Client: The target is bacterial phosphoribosylglycinamide formyltransferase.

Its sequence: MIGVLVSGEGTNLQALIDDGLPIAAVASNRGDAGALARADEAAIPNRVFELDAYSDRAARDRELADWLQLRGVDLVVLAGYMQLLTPVFLDRFRDRIVNVHPSLLPQFPGARAIADALAAGVDTTGVTVHYVDEGLDTGAVIRQEPVAVEPRATLIERIHAVEHRILPEVVRELCAH

The starting minibinder: MNEKEVDEAFEELKKLVSKAVEEFKEKYNADVDVFADKEPIIVLFIVTPPKDPDEIFNVYIFITKDGEVKEFSDD

Here is the predicted structure of the unmutated complex.
């Protein structure tokens, strides 16, 4: 069963829903995340874990992990989740957390990957699906696909389209066991 | 417009955009990266608003040659 972590609009969550994947839970760190409406429409249990409601990030992550495990989650997908996960969470789901990132890792790690790729003047960027470890975007790569930078007018749309295709593919393969 | 006139107009546009971006960055304490193409003339803004250190997201704004504004955000 899959648990999906979100912070924003949830277009990758929607791609996972549309692929018919066994999503048991959706969690957000923000109550105003558009992804929550997508989970509701799909009748998927969802819950908000705002950092301010907890004594610290580890306490929040502990309750988040407990809730996901109660829902039977054994694979965690970061689909636009914009907060760091603590060792408490990472230890609960060791080797069972995947993320999607808009670059050809190890190139351009971090929150400004698209801006950094454009500033570097590369002809090709991409999308990477990878396992999550303690590092910033340093876990083992599962799948990559290049995306040409030009034409820039459609770059963001083309990056999102690749994310929406390869993330569900990887998750389906991991769930096939 | 001939090619020289297009080049001059584009340089003027870059100056105006740069000034507006600097005023915006100062007023809102935001990071803004600007990428502009000459043929066709388009401008891409990547805006990183000031925020909680636990949350980092980007807004991508395209202004096309027809004046259409397209907006995307991090997922």
């Amino acid at each position: 069963m899959i648990g999906v972590l979100v912070s924003g609009e949830g277009t990758n969550l929607q791609a996972l829903i549309d692929d018919g994947l066994p999503i048991a839970a959706v969690a957000s760190n923000r109550g105003d995340a558009g992804a929550l409406a997508r989970a509701d429409e799909a009748a998927i249990p969802n819950r908000v874990f705002e950092l301010d409601a907890y004594s610290d990030r580890a306490a929040r992550d502990r309750e988040l992990a407990d809730w996901l495990q109660l829902r039977g989650v054994d694979l965690v997908v970061l689909a636009g989740y914009m907060q760091l996960l603590t060792p408490v969470f990472l230890d609960r789901f060791r080797d069972r957390i995947v993320n999607v990132h808009p670059s050809l890792l190890p190139q351009f790690p971090g929150a400004r990957a698209i801006a950094d790729a454009l500033a570097a003047g590369v002809d090709t960027t991409g999308v990477t699906v990878h396992y999550v470890d303690e590092g910033l975007d340093t876990g083992a790569v599962i799948r990559q696909e290049p995306v040409a930078v030009e034409p820039r007018a459609t770059l963001i749309e083309r990056i999102h389209a690749v994310e929406h295709r390869i993330l569900p593919e990887v998750v389906r393969e991991l769930c096939a066991h | 417009m001939n090619e020289k006139e297009v080049d001059e107009a584009f340089e003027e546009l870059k100056k105006l955009v740069s000034k507006a971006v600097e005023e915006f960055k100062e007023k809102y304490n935001a990071d803004v990266d600007v990428f502009a193409d000459k043929e066709p003339i388009i401008v891409l803004f990547i805006v990183t608003p000031p925020k909680d250190p636990d949350e980092i997201f980007n807004v991508y704004i395209f202004i096309t040659k027809d004046g259409e504004v397209k907006e995307f955000s991090d997922d």

Consultant: All the structures and effects on binding described here come from computational prediction, with none measured in a laboratory.

Client: What does mutating the binder's leucine 44 to isoleucine do? It sits on the second strand and only grazes the target's Leu118.

Consultant: This variant is a far better predicted binder than the start and becomes the current lead. Ile44 rests against Ala115 on a target helix. Isoleucine branches closer to the backbone than leucine, which probably puts its nonpolar bulk where the small alanine leaves room.

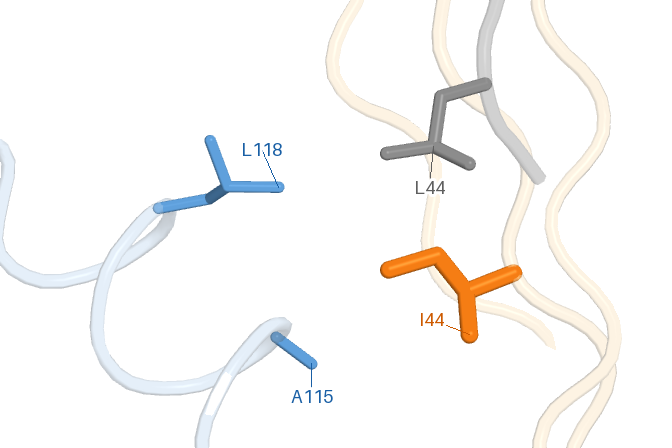
Leucine 44 to isoleucine near target Ala115 and Leu118, with the old binder overlaid on the new pose, the old side chain gray, the new one orange and target residues blue. Only one of the repeated predictions is pictured each time, with dashes for its possible hydrogen bonds; the text counts only contacts that most of the models share.

Client: And aspartate 52 to leucine? This binder loop residue forms a salt bridge with the target's Arg57 and a hydrogen bond with its Gln83.

Consultant: That gives a poorer predicted binder than the current lead, so Asp52 stays. The leucine meets the target's Leu51, while binder Asp74 loses touch with target Met82. A nonpolar contact apparently cannot repay the loss of the carboxylate's polar partners.

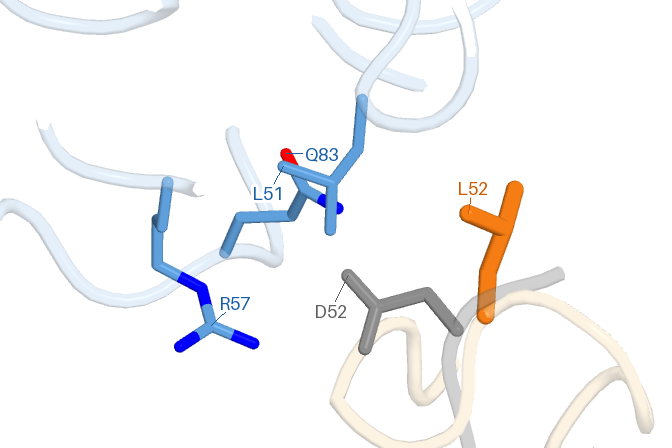
Aspartate 52 to leucine, with target Leu51, Arg57 and Gln83.

Client: What about phenylalanine 24 to isoleucine, in the binder's first helix, where it has no lasting contact with the target?

Consultant: Predicted binding is essentially unchanged, and the mutation is not kept. Ile24 also stays clear of the target, which may explain the indifference, although binder Phe62 picks up a contact with target Arg152.

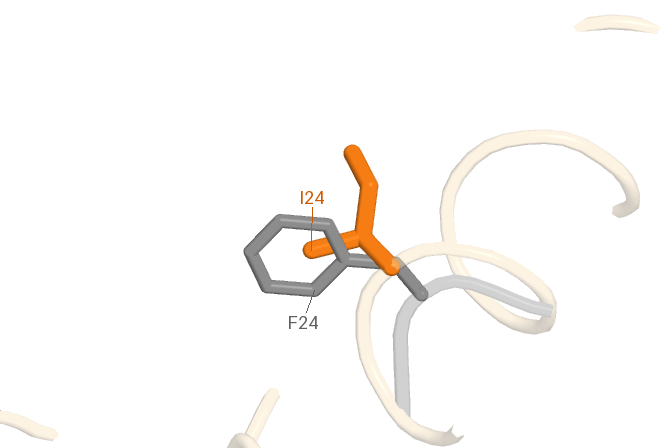
Phenylalanine 24 to isoleucine, with no target residue near enough to draw.

Client: The binder ends in Asp75, which nestles against target Gly10, Thr11 and Asn12 and hydrogen bonds along the stretch from Glu9 to Asn12. How does aspartate 75 to threonine fare?

Consultant: It makes a poorer predicted binder and is set aside. Thr75 merely brushes the target's Thr11, Asn12, Ala79, Gly80 and Glu163, and binder Lys38 loses its salt bridge to target Glu150. Backbone amides at the start of a helix welcome a negative charge, so a neutral hydroxyl is probably a weak substitute here.

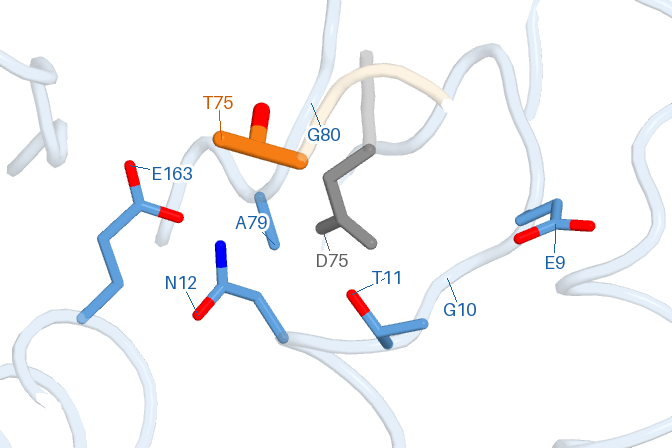
Aspartate 75 to threonine, with target Glu9 through Asn12, Ala79, Gly80 and Glu163.

Client: On the binder's third strand, Tyr60 lies against target Ile114 and Ile156. What follows from tyrosine 60 to glutamate?

Consultant: A far poorer predicted binder, so the current lead stands. The variant cannot be placed reliably on the target, leaving no new contacts to describe. The likely trouble is exchanging a broad aromatic ring for a charge beside nonpolar side chains.

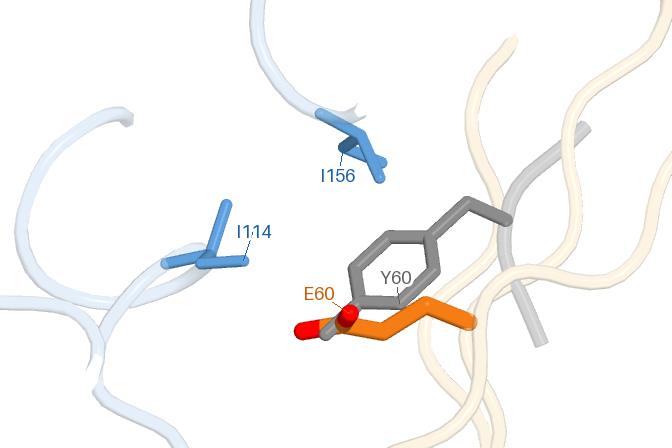
Tyrosine 60 to glutamate, with target Ile114 and Ile156.

Client: Back at the binder position resting against target Ala115, what about isoleucine 44 to phenylalanine?

Consultant: The variant is a poorer predicted binder, and Ile44 remains. Phe44 still meets Ala115 and also reaches the target's Arg112, so the contacts alone don't explain the decline. Taken with leucine, it suggests that isoleucine's shape matters more than simply being nonpolar or large.

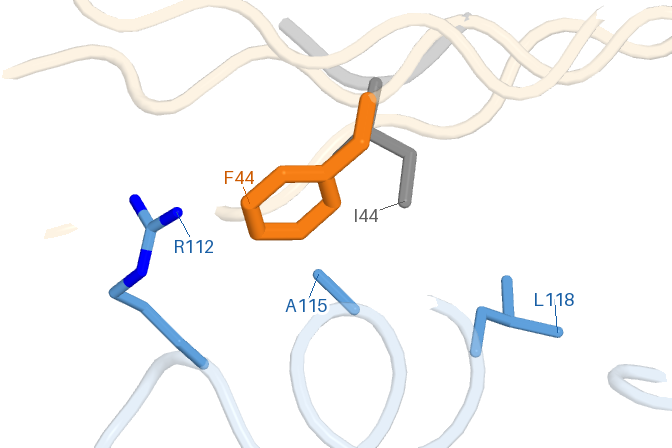
Isoleucine 44 to phenylalanine, with target Arg112, Ala115 and Leu118.

Client: How about aspartate 75 to tyrosine, again replacing the binder residue that hydrogen bonds with target Glu9 through Asn12?

Consultant: This one is a much poorer predicted binder and is dropped. No dependable bound arrangement emerges. Like threonine, tyrosine removes the side chain's negative charge, and its ring may also be too bulky for this site.

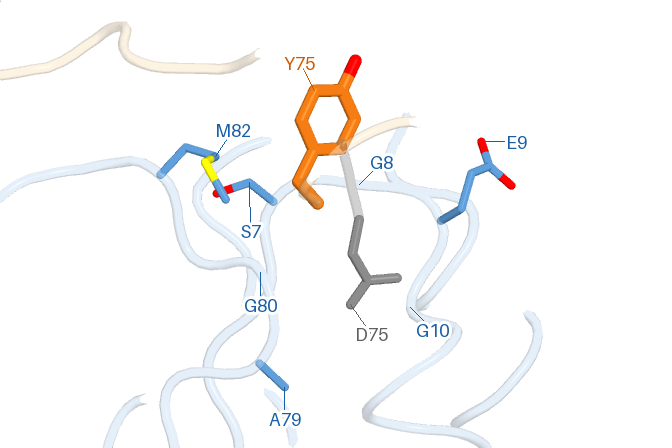
Aspartate 75 to tyrosine, with target Ser7 through Gly10, Ala79, Gly80 and Met82.

Client: Pro40, on the binder's second strand, touches target Arg152 and Ala153. What does proline 40 to threonine do?

Consultant: It yields a better predicted binder, so the current lead now carries Thr40 with Ile44. Thr40 leans on Arg152. Binder Phe62 also meets that arginine, and binder Lys70 gains a hydrogen bond to the Ala153 backbone. Less favorably, target Glu150 loses its salt bridge with binder Lys38 and lies near the similarly charged binder Asp37. Removing proline's backbone constraint may let the strand settle more comfortably against this target loop.

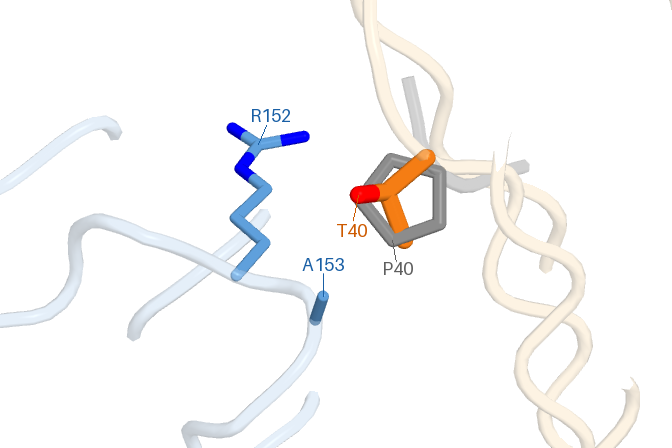
Proline 40 to threonine, with target Arg152 and Ala153.

Client: And glutamate 55 to lysine? In its binder loop, the glutamate hydrogen bonds to target Asn29, pairs with Arg30, and touches Met82 and Gln83.

Consultant: Predicted binding stays about level, and Glu55 is retained. Lys55 gives up those contacts and puts a positive charge near Arg30. New salt bridges elsewhere may compensate, joining binder Asp33 to target Arg112 and binder Asp54 to target Arg60.

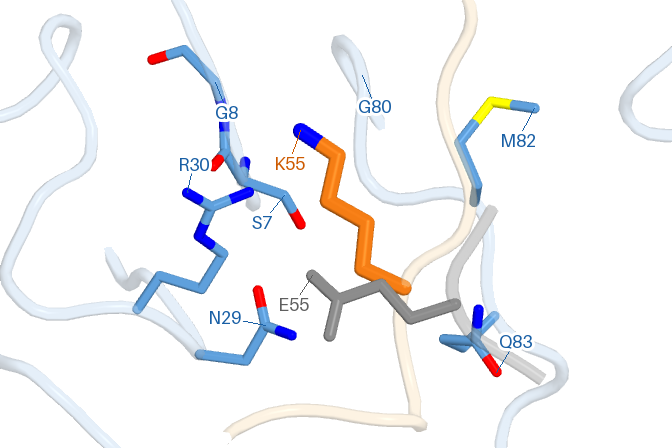
Glutamate 55 to lysine, with target residues including Asn29, Arg30, Met82 and Gln83.

Client: What happens with threonine 64 to phenylalanine? That residue on the binder's third strand only skims target Ala153.

Consultant: The result is a far poorer predicted binder, so Thr64 stays. Phe64 finds no stable partner on the target. Despite some gains elsewhere, binder Glu55 and Asn58 lose their hydrogen bonds to target Asn29 and Ala111, respectively, and binder Tyr60 leaves target Ile114. The large ring may disturb how the whole sheet sits.

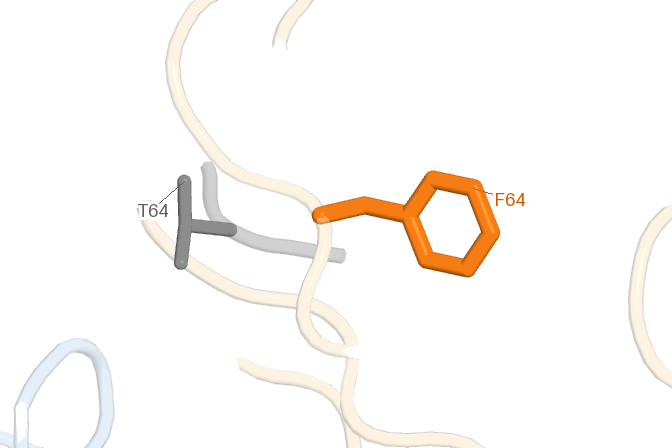
Threonine 64 to phenylalanine, with the old binder overlaid on the new pose and no target residue near enough to draw.

Client: On the binder's second strand, Ile42 contacts target Leu118 and Arg152. How does isoleucine 42 to leucine compare?

Consultant: It is a poorer predicted binder than the current lead and is not adopted. Leu42 hardly reaches Leu118, and binder Thr40 loses its contact with Arg152. These side chains are the same size, so the position of the branch probably decides the fit, as at position 44.

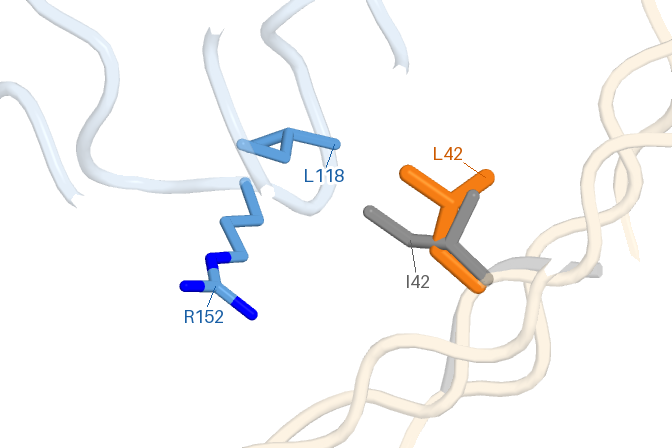
Isoleucine 42 to leucine, with target Leu118 and Arg152.

Client: What about phenylalanine 35 to lysine, on the binder's first strand? The ring covers target Ala115, Leu118 and Ala119.

Consultant: Lysine makes this a much poorer predicted binder, and Phe35 is kept. Lys35 has only a glancing contact with Ala119, and other contacts disappear, including binder Lys70's hydrogen bond to target Ala153. A flexible, charged chain seems ill suited to covering this nonpolar helix face.

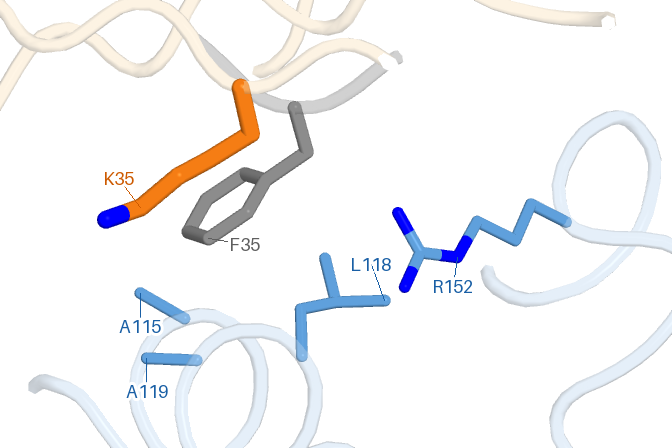
Phenylalanine 35 to lysine, with target Ala115, Leu118, Ala119 and Arg152.

Client: And threonine 40 to glutamine, where the binder leans on target Arg152?

Consultant: That variant is a far poorer predicted binder, leaving Thr40 in place. Gln40 keeps the Arg152 contact and adds a hydrogen bond to the target's Ala153 backbone, so its contacts don't account for the drop. Perhaps a short, branched residue supports this strand better than either proline or the longer glutamine.

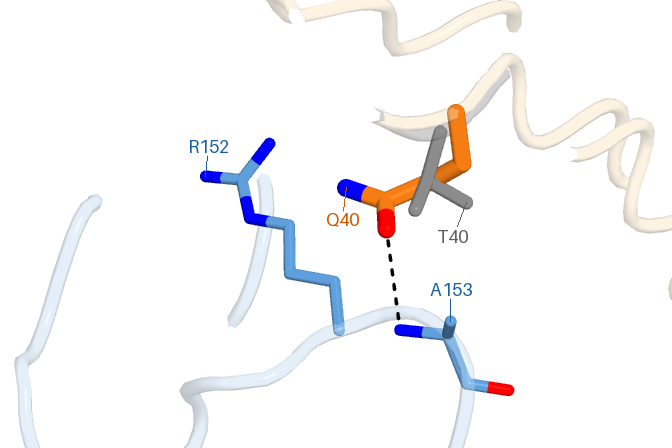
Threonine 40 to glutamine, with target Arg152 and Ala153.

Client: Ser73, on the binder's fourth strand, lightly brushes target Glu9. What does serine 73 to valine change?

Consultant: It makes little difference to predicted binding and is not carried forward. Val73 has no persistent target contact, and binder Asp75 loses its backbone hydrogen bonds to target Gly8, Glu9 and Gly10. Those bonds may matter less than the ones its side chain makes.

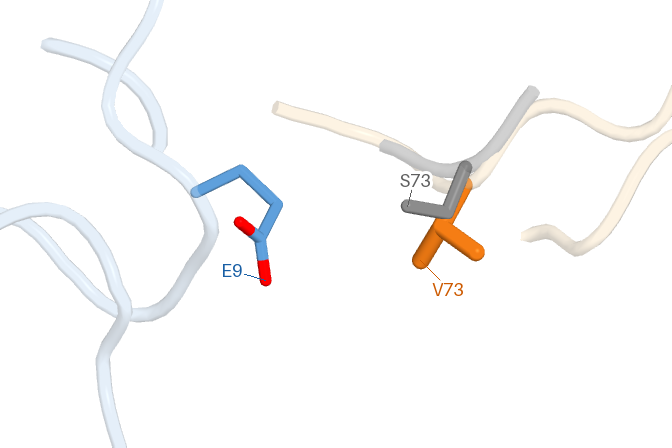
Serine 73 to valine, with target Glu9.

Client: How about aspartate 7 to glutamate, at a spot in the binder's first helix with no regular target contact?

Consultant: The two are comparable predicted binders, so the current lead holds. Glu7 doesn't engage the target either, though binder Asp33 gains a salt bridge to target Arg112. Keeping the same charge away from the interface presumably disturbs little.

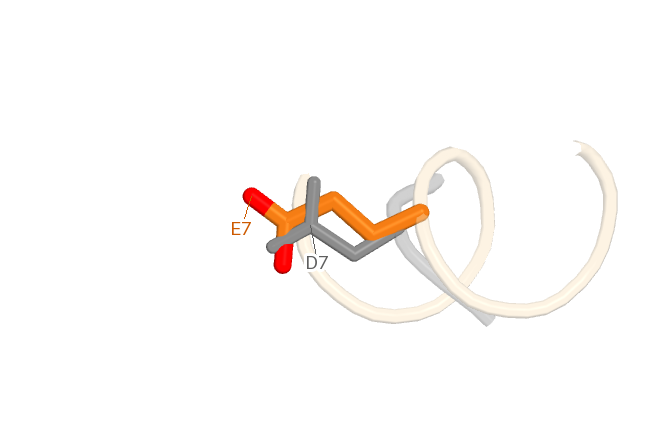
Aspartate 7 to glutamate, with no target residue near enough to draw.

Client: On the binder's fourth strand, Phe72 lies against target Ile156 and Glu157. What comes of phenylalanine 72 to tyrosine?

Consultant: Predicted binding is about the same, and Phe72 stays. Tyr72 preserves both contacts and hydrogen bonds to Glu157, while binder Lys70 loses its bond to the target's Ala153 backbone. The gain and loss may cancel, with the ring doing the main work either way.

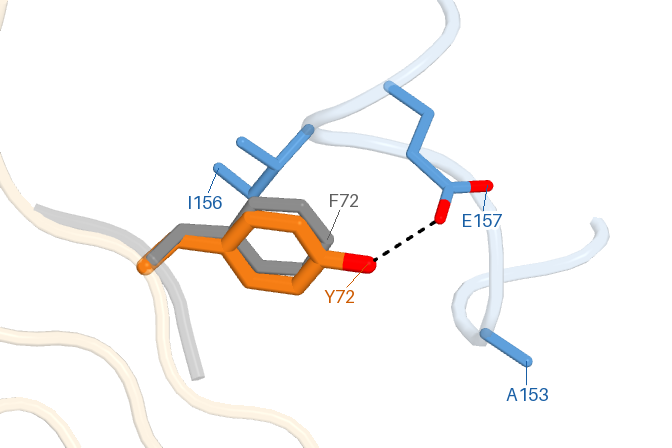
Phenylalanine 72 to tyrosine, with target Ala153, Ile156 and Glu157.

Client: And isoleucine 56 to tyrosine? This binder loop residue touches target Ala111.

Consultant: It is neither a clearly better nor a clearly poorer predicted binder, so Ile56 remains. Tyr56 keeps Ala111 and extends to target Met82, and binder Asp33 pairs with target Arg112. The loop seems to have room for a ring without profiting from it.

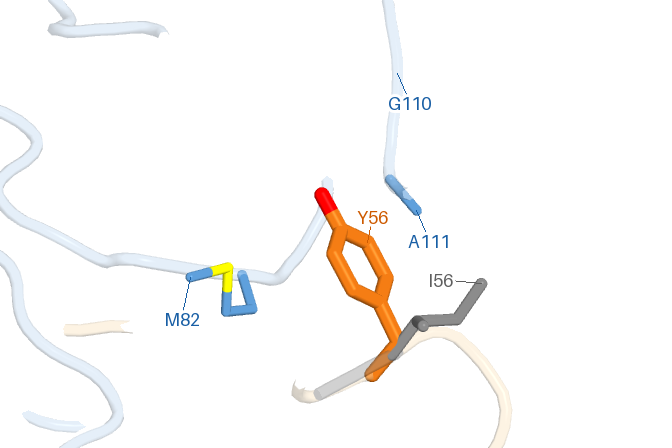
Isoleucine 56 to tyrosine, with target Met82, Gly110 and Ala111.

Client: What about isoleucine 46 to histidine, where the binder's second strand rests against target Arg112?

Consultant: This is a better predicted binder and becomes the current lead. His46 still lies against Arg112, while binder Glu55 gains a hydrogen bond to target Gln83 and loses its salt bridge to target Arg30. The contacts offer no clear explanation, but a flat, polar ring may suit arginine's flat charged group better than isoleucine does.

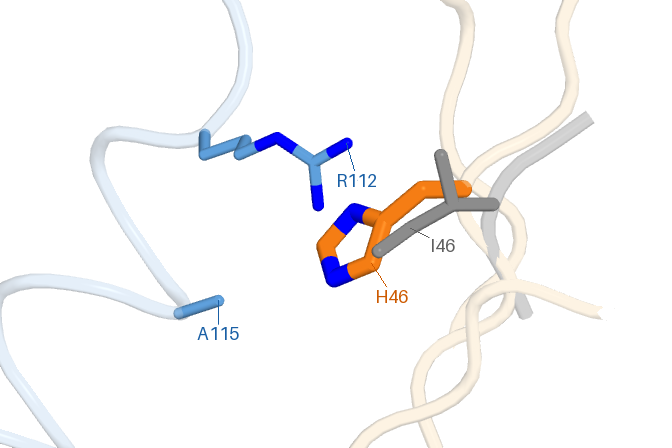
Isoleucine 46 to histidine, with target Arg112 and Ala115.

Client: Which design comes out best overall?

Consultant: The one combining leucine 44 to isoleucine, proline 40 to threonine and isoleucine 46 to histidine. It is a far better predicted binder than the start, with a confidently modelled interface.

Its sequence: MNEKEVDEAFEELKKLVSKAVEEFKEKYNADVDVFADKETIIVIFHVTPPKDPDEIFNVYIFITKDGEVKEFSDD

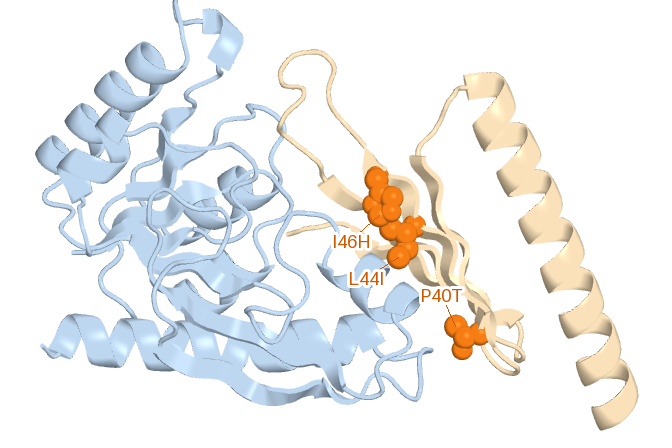
The whole final complex, with the target pale blue, the binder pale orange and side chains that differ from the start as orange spheres.

Client: So what does this target want from a binder?

Consultant: The predictions favor a sheet with closely fitted nonpolar side chains. Binder Phe35 covers target Ala115, Leu118 and Ala119, while binder Tyr60, Phe62 and Phe72 gather around target Ile156. On the binder's second strand, they favor isoleucine at 42 and 44, threonine at 40 beside target Arg152, and histidine at 46 against target Arg112.

Around that core, they favor aspartates: binder Asp52 for target Arg57 and Gln83, and binder Asp75 for target Gly10, Thr11 and Asn12. Binder positions 7, 24, 55, 56, 72 and 73 tolerate the one substitution each receives, without clear benefit.

For predicted binding, avoid replacing the binder's rings at 35 and 60 with charges, giving up those aspartates, using leucine at 42 or 44, or putting larger side chains at 40, 44 and 64. An extra contact or hydrogen bond does not by itself make a better predicted binder.